Biochemist: The target is a RelE family toxin from a toxin-antitoxin system of Betaproteobacteria, with this sequence: MLYTVCETPVFTQKALEIWTNQEKEEFIGWIAGKPYSGEVIPNSGGLRKVRWHASGRGKRGGARVIYYNLLEAGEIVLLMVYTKNKFDDLPKEFYKKLKEAVDA

The starting design is a minibinder of 63 residues: MKIKKETIKEMLKDLEEIKKKKGNFEPYPPDKEITPESYKRQKRIPIRLVEFLYEFFLELYKQ

Predicted complex (target, then binder):
Amino acid sequence: MLYTVCETPVFTQKALEIWTNQEKEEFIGWIAGKPYSGEVIPNSGGLRKVRWHASGRGKRGGARVIYYNLLEAGEIVLLMVYTKNKFDDLPKEFYKKLKEAVDA
Amino acid sequence: MKIKKETIKEMLKDLEEIKKKKGNFEPYPPDKEITPESYKRQKRIPIRLVEFLYEFFLELYKQ
Repeated sequence: MLYTVCETPVFTQKALEIWTNQEKEEFIGWIAGKPYSGEVIPNSGGLRKVRWHASGRGKRGGARVIYYNLLEAGEIVLLMVYTKNKFDDLPKEFYKKLKEAVDA
Repeated sequence: MKIKKETIKEMLKDLEEIKKKKGNFEPYPPDKEITPESYKRQKRIPIRLVEFLYEFFLELYKQ
């Protein structure tokens, strides 16, 4: 079963900076069939994070995607993408507040 | 600080640009079966996301 993948403008803009079109399409096709492949972020209210490869010399971890599922709607909402070298760990309260903001 | 201030400034600039463009929604793959409820969420979630991220990173930059 394929889920509908919904990009936010934040995800779309950052993905253009991180991925080729081919890499982006590969990720979206993959997550559409496997919406629960990302790790649940504890205490976030349902956010998941998943790693994906990215073009770039010396990058092993590649991209990290923050997203959540709307299972009754058959949708995946892609909130952000970033590389490890741009962000270290985000504070744990970030994820909870993020989910609260988009749910409001 | 775990995030470089230069990276925070880049994020704040990107968020300002996204806000000017009114946060266009782009589903993938395009889907003709978007319900009215899904459409409404897809219009509102981007606005709330940009507002939250801007406030969060602005506060982080001040630290």

How does it sit on the toxin?

Structural biologist: Every structure and binding effect here is computed rather than measured. The binder's second helix lays Leu49, Phe52, Leu53 and Phe56 across a hydrophobic surface that includes target Val10, Leu79, Phe94 and Leu98, while its Ser38 and Arg41 meet target Glu75. On the first helix, Ile18 rests against target Pro9, Val10 and Gln13, and Glu10 and Asp14 form salt bridges with target Lys86 and Lys14, respectively. This design is our first incumbent, the one to beat.

Biochemist: What do G23E and N24K do in the first round?

Structural biologist: Predicted affinity is essentially unchanged, so the incumbent stays. Neither of these binder loop positions holds a lasting contact with the target before or after, so the new charges appear to have no partner.

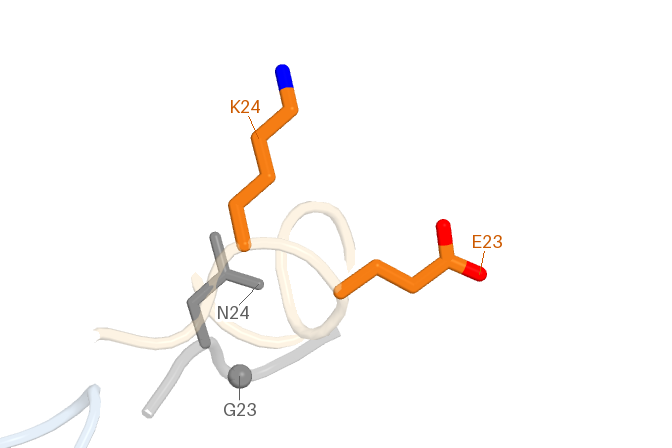
G23E and N24K, with the old binder laid onto the new pose, old side chains gray and new ones orange; target residues, blue in close-ups, are too distant to appear here. Each close-up shows one of several predicted models, with close polar atoms joined by dashes; the text follows the consensus of the predictions, so the two can differ.

Biochemist: What about D14L with R48V?

Structural biologist: They are expected to make little difference and are dropped. Binder Leu14 lies against target Gln13 and Lys14, giving up the aspartate's hydrogen bond and salt bridge but also its closeness to the negative target Glu17. Binder Val48 keeps target Ala101 and loses Ala104. Gains and losses may cancel.

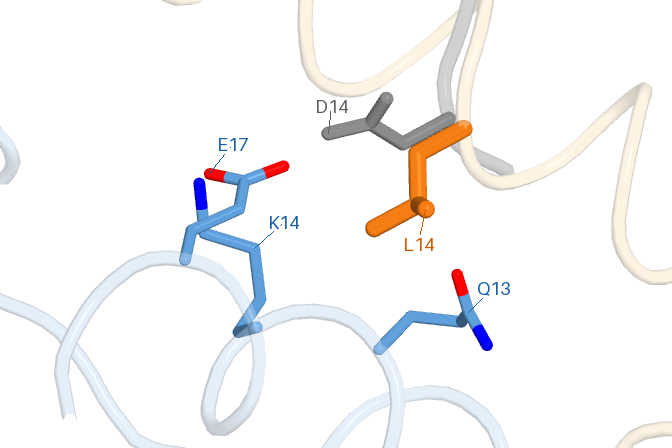
D14L beside target Gln13, Lys14 and Glu17.

Biochemist: And G23E paired with P27G?

Structural biologist: Predicted affinity holds level, and neither is kept. In the binder's loop, Glu23 now reaches target Pro9 and Gly27 grazes target Thr4 and Val5, where the old residues have no stable contact. These additions bring no evident benefit.

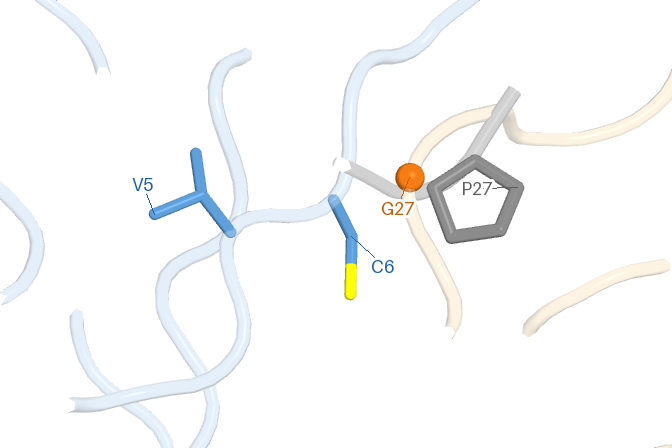
P27G with target Val5 and Cys6.

Biochemist: How does N24I fare alone?

Structural biologist: It is predicted to be neutral, so the incumbent stands. Like the asparagine, the isoleucine finds no steady partner, although neighboring binder Phe25 settles against target Glu7 and Thr8.

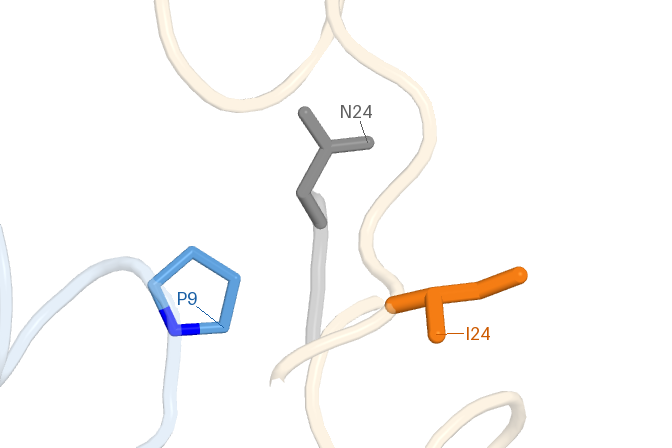
N24I with target Pro9.

Biochemist: What happens with D14Q and F56L?

Structural biologist: Predicted affinity decreases sharply, and the pair is rejected. The variant has no reliable placement, so I can only describe what is removed: binder Asp14's charge beside target Lys14, and binder Phe56's ring against target Pro91 and Phe94. Since position 14 tolerates leucine in an earlier pair, I suspect the lost ring, but this round does not isolate it.

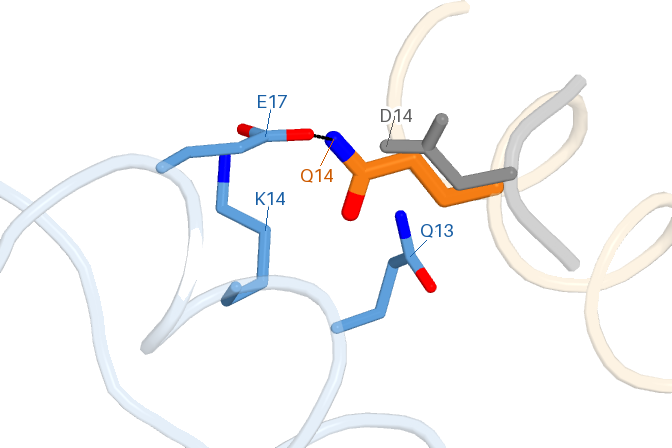
D14Q with target Gln13, Lys14 and Glu17.

Biochemist: And K2R together with F56Y?

Structural biologist: There is no appreciable shift in predicted affinity, and the incumbent remains. Binder Lys2 only brushes target Asp89, and Arg2 has no lasting contact. Binder Tyr56 still lies on target Phe94, though no longer on Pro91, which fits the idea that an aromatic ring is useful here.

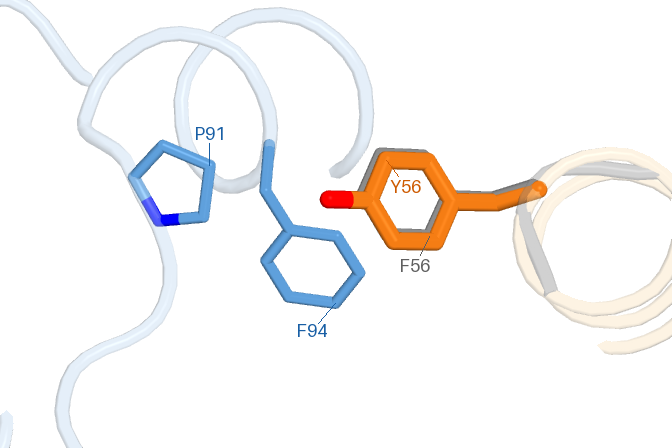
F56Y beside target Pro91 and Phe94.

Biochemist: What comes of F52N and L53G?

Structural biologist: They are expected to hurt badly and are discarded. In the incumbent, Phe52 covers target Phe94, Lys97, Leu98 and Ala101, while Leu53 meets target Val10 and Phe94. The variant cannot be positioned with confidence. A polar amide and a glycine probably strip away much of the hydrophobic face, and glycine may also loosen the helix.

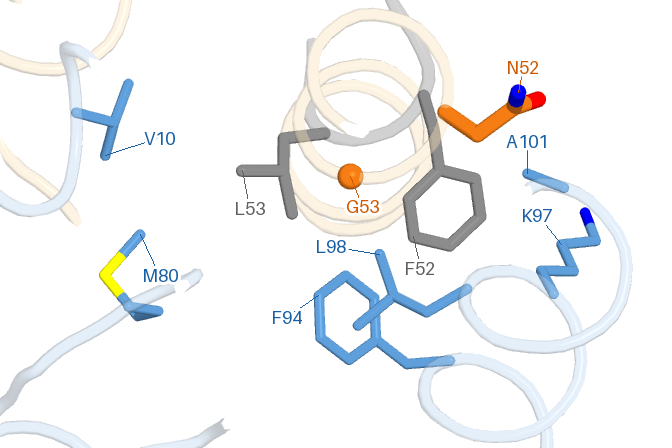
F52N and L53G with target Val10, Met80, Phe94, Lys97, Leu98 and Ala101.

Biochemist: What does I18S do on the first helix?

Structural biologist: It causes a large decrease in predicted affinity, so isoleucine stays. Binder Ile18 fits against target Pro9, Val10 and Gln13, and with serine no trustworthy pose emerges. A small hydroxyl side chain presumably cannot cover that largely nonpolar patch. As this is a single change, it points to Ile18 as an anchor.

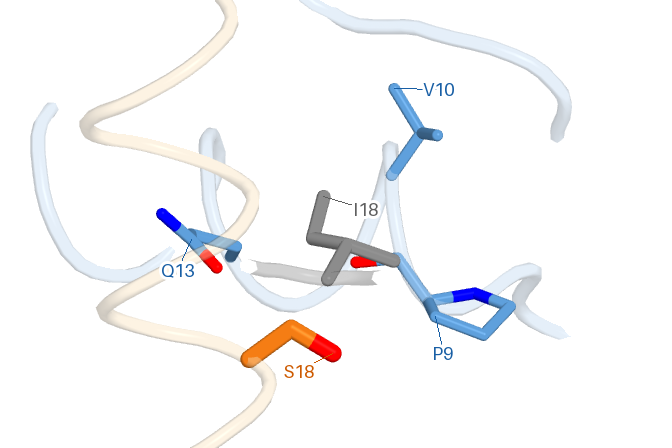
I18S, with the variant laid onto the earlier design's pose, beside target Pro9, Val10 and Gln13.

Biochemist: And P46S on the second helix?

Structural biologist: Predicted affinity increases, making this the new incumbent. Binder Ser46 touches target Pro9 just as the proline does, while binder Leu49 trades target Val102 for Leu98. The contacts hardly explain the gain. Serine restores a backbone NH, so it may let the helix sit with less strain.

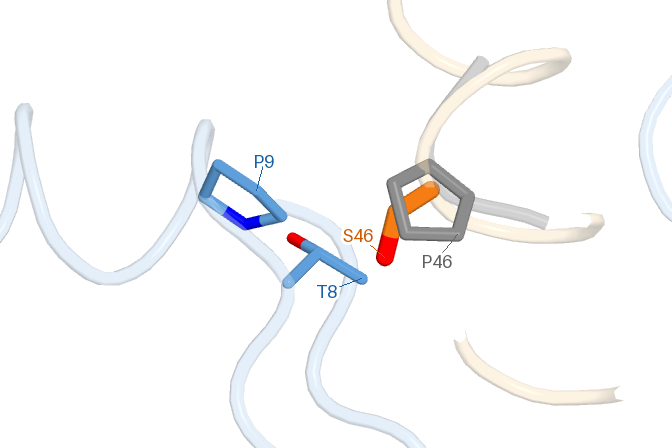
P46S beside target Thr8 and Pro9.

Biochemist: From there, what about S46P with F52A?

Structural biologist: Predicted affinity decreases steeply, and the incumbent keeps Ser46 and Phe52. The returning proline still meets target Pro9, but binder Ala52 reaches only target Lys97, losing Phe94, Leu98 and Ala101. Undoing the serine probably accounts for part of the drop, and a methyl group in place of a broad ring for the rest.

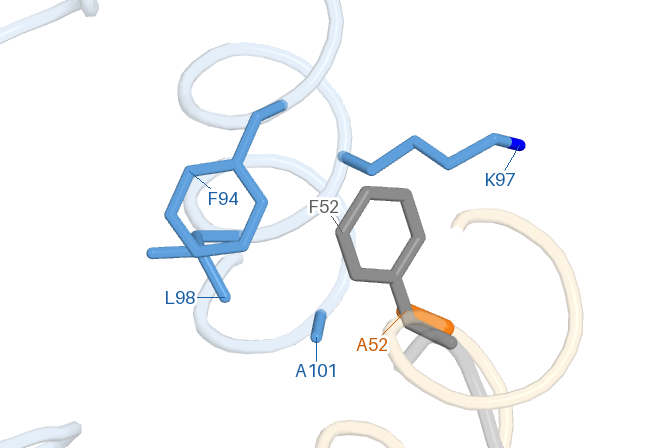
F52A with target Phe94, Lys97, Leu98 and Ala101.

Biochemist: How do E10K and Q42L fare?

Structural biologist: They are expected to help, and both enter the incumbent. Binder position 10 exchanges its salt bridge with target Lys86 for one with target Glu17, though it now lies near the positive target Lys14. Binder Leu42 stays against target Cys6 without the glutamine's hydrogen bond to target Glu75, and may suit that nonpolar neighbor better. Binder Glu26 also gains a backbone hydrogen bond with target Glu7. Either change could be responsible.

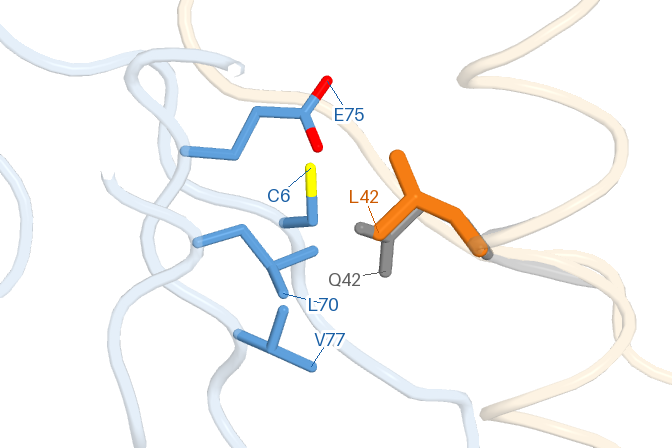
Q42L among target Cys6, Leu70, Glu75 and Val77.

Biochemist: What about F25R and I34V in the loop?

Structural biologist: Predicted affinity stays about the same, so neither is adopted. Binder position 25 only skims the target with either side chain, and Val34 loses a faint touch on target Thr4. The backbone bond to target Glu7 passes from binder Glu26 to Tyr28, suggesting that the loop has alternative, comparable arrangements.

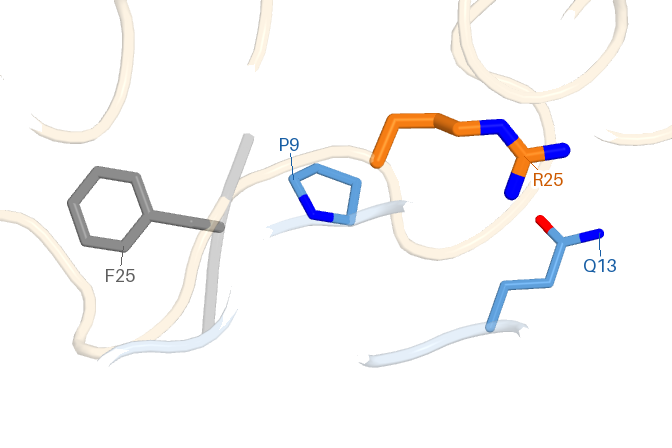
F25R, with the old binder laid onto the new pose, near target Pro9 and Gln13.

Biochemist: And L42V with F57I?

Structural biologist: This pair is expected to hurt and is set aside. Binder Val42 keeps target Cys6 and adds Val77, but binder Ile57 loses the phenylalanine's contact with target Phe87. Binder Thr7 also leaves that ring, and binder Ile3 leaves target Leu90. Loosening this patch is a plausible cause, though the valine may contribute.

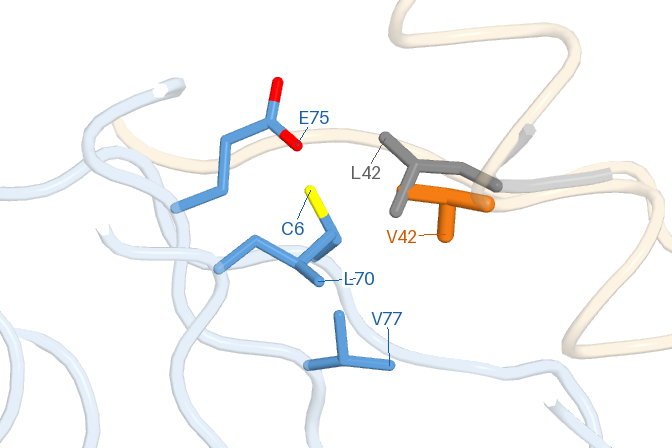
L42V among target Cys6, Leu70, Glu75 and Val77.

Biochemist: What follows from N24K and K32Y?

Structural biologist: The prediction is a tie, leaving the incumbent in place. Binder position 24 still just grazes target Pro9, and binder Tyr32 leans on target Thr4 as the lysine does. The ring seems to add nothing to this part of the loop.

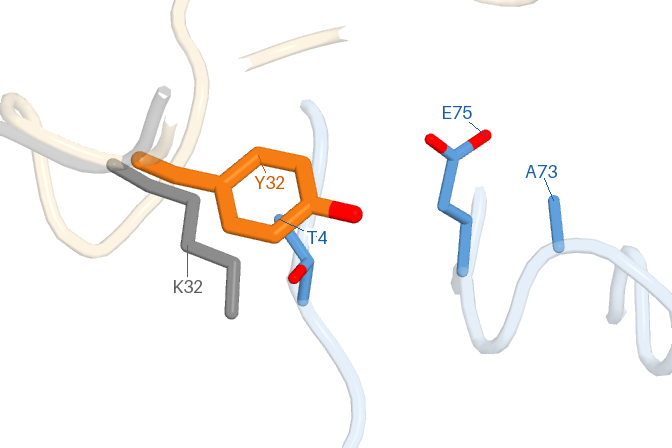
K32Y with target Thr4, Ala73 and Glu75.

Biochemist: And a negative charge in the loop, N24D?

Structural biologist: It is expected neither to help nor to hurt, and is not retained. Binder Asp24 loses the glancing contact with target Pro9, while binder Tyr28 again takes over the backbone bond to target Glu7. Position 24 looks indifferent to the chemistries tried.

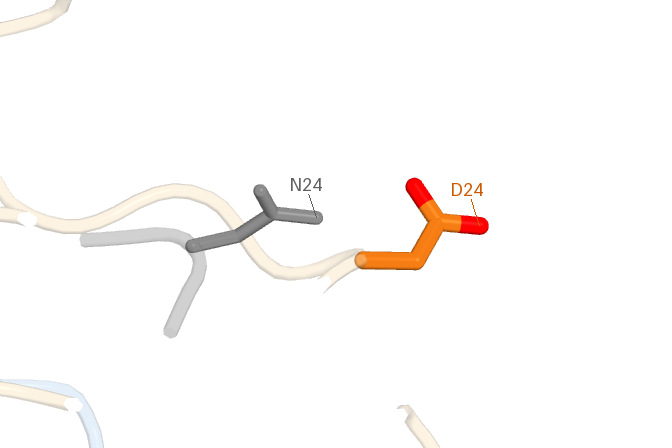
N24D, with the old binder laid onto the new pose and no target residue near enough to draw.

Biochemist: What does L42Y do?

Structural biologist: It decreases predicted affinity, so leucine stays. Binder Tyr42 keeps target Cys6 and adds both packing on target Glu7 and a hydrogen bond to its backbone, while binder Glu26 loses its own bond there. The bulky ring may compete with the loop for that strand, though the contacts do not settle it. An added hydrogen bond need not be a net gain.

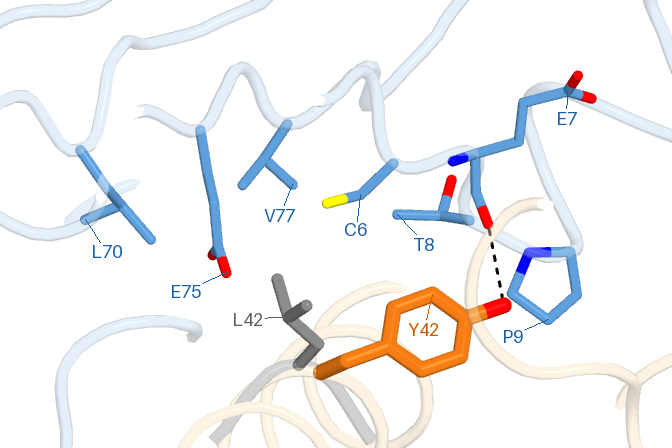
L42Y with target Cys6, Glu7, Leu70, Glu75 and Val77 among its neighbors.

Biochemist: How about R48N?

Structural biologist: Predicted affinity is much the same, and arginine remains. Binder Arg48 lies against target Ala101 and Ala104 and bonds to the latter's backbone; Asn48 hydrogen-bonds to the backbone of both. A long, positive side chain appears unnecessary here, consistent with the earlier valine.

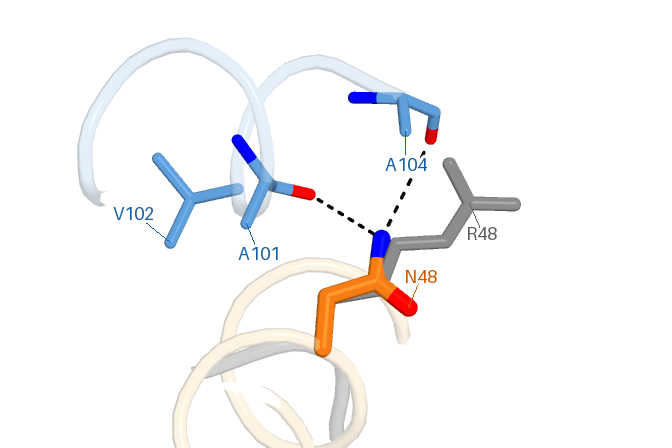
R48N beside target Ala101, Val102 and Ala104.

Biochemist: What happens with T7D and F25G?

Structural biologist: Together they increase predicted affinity and join the incumbent. Binder Asp7 keeps the threonine's contact with target Phe87 and adds packing and a salt bridge with target Lys86, the former partner of binder Glu10. Binder Gly25 only skims the target, like the phenylalanine, but binder Tyr28 now reaches target Lys24 and Glu25. Charge pairing and a more pliable loop are both plausible reasons, and this round cannot separate them.

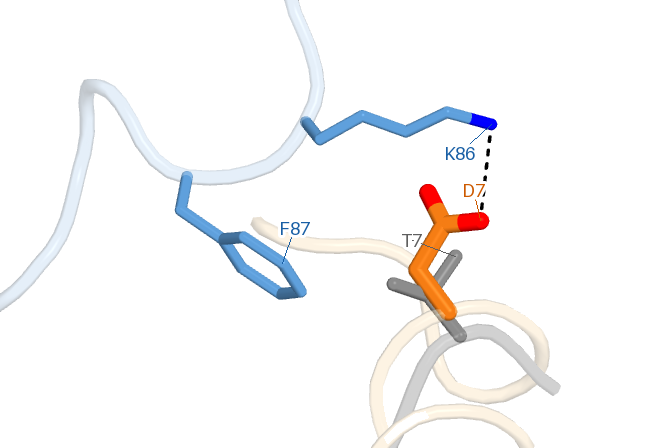
T7D beside target Lys86 and Phe87.

Biochemist: And P27V with R44D?

Structural biologist: Predicted affinity decreases, so both are rejected. Binder position 27 brushes the target around Val5 either way, and Asp44 loses the arginine's faint touch on target Ala104. Such marginal contacts explain little. The effect may be indirect, since binder Tyr28 loses its hydrogen bond to target Glu25 and binder Ile45 leaves target Val77.

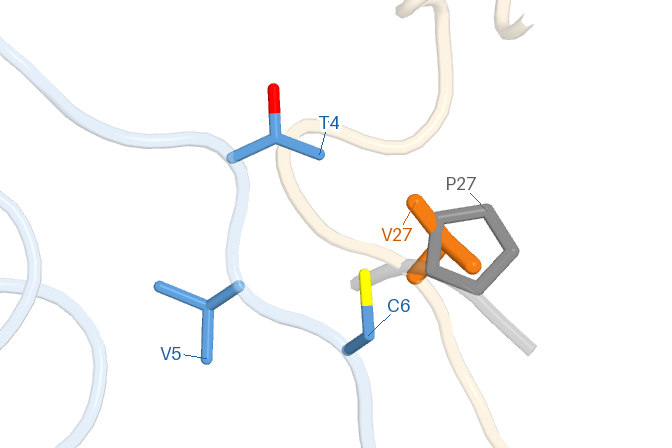
P27V with target Thr4, Val5 and Cys6.

Biochemist: Which design comes out best overall?

Structural biologist: The one carrying T7D, E10K, F25G, Q42L and P46S. Its predicted affinity is far above the starting design's, and its interface is modelled with confidence. Its sequence is: MKIKKEDIKKMLKDLEEIKKKKGNGEPYPPDKEITPESYKRLKRISIRLVEFLYEFFLELYKQ

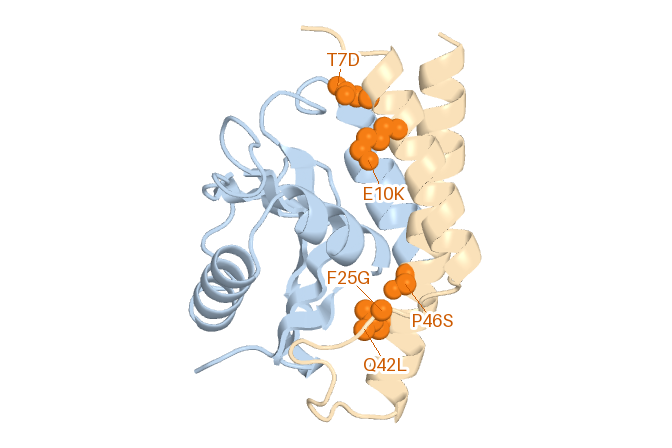
The whole final complex, with the target pale blue, the binder pale orange and side chains that differ from the start as orange spheres.

Biochemist: So what does this target want from a binder?

Structural biologist: The predictions favor a substantial hydrophobic face. Binder Ile18 covers target Pro9 and Val10, while binder Leu49, Phe52 and Leu53 span the surface around target Val10, Phe94 and Leu98. Aromatic rings seem preferred at binder positions 56 and 57, against target Phe94 and Phe87, although that evidence comes from paired changes. On the same helix, serine is favored over proline at 46, and leucine over tyrosine at 42.

Around that face, the favored design pairs binder Asp7 with target Lys86, binder Lys10 with target Glu17, and binder Arg41 with target Glu75, while its loop makes backbone hydrogen bonds with target Val5 and Glu7. Binder positions 23, 24 and 48 look tolerant. The predictions argue against small or polar replacements at 18, 52 and 53, against a bulky ring at 42, and against combining valine at 27 with aspartate at 44.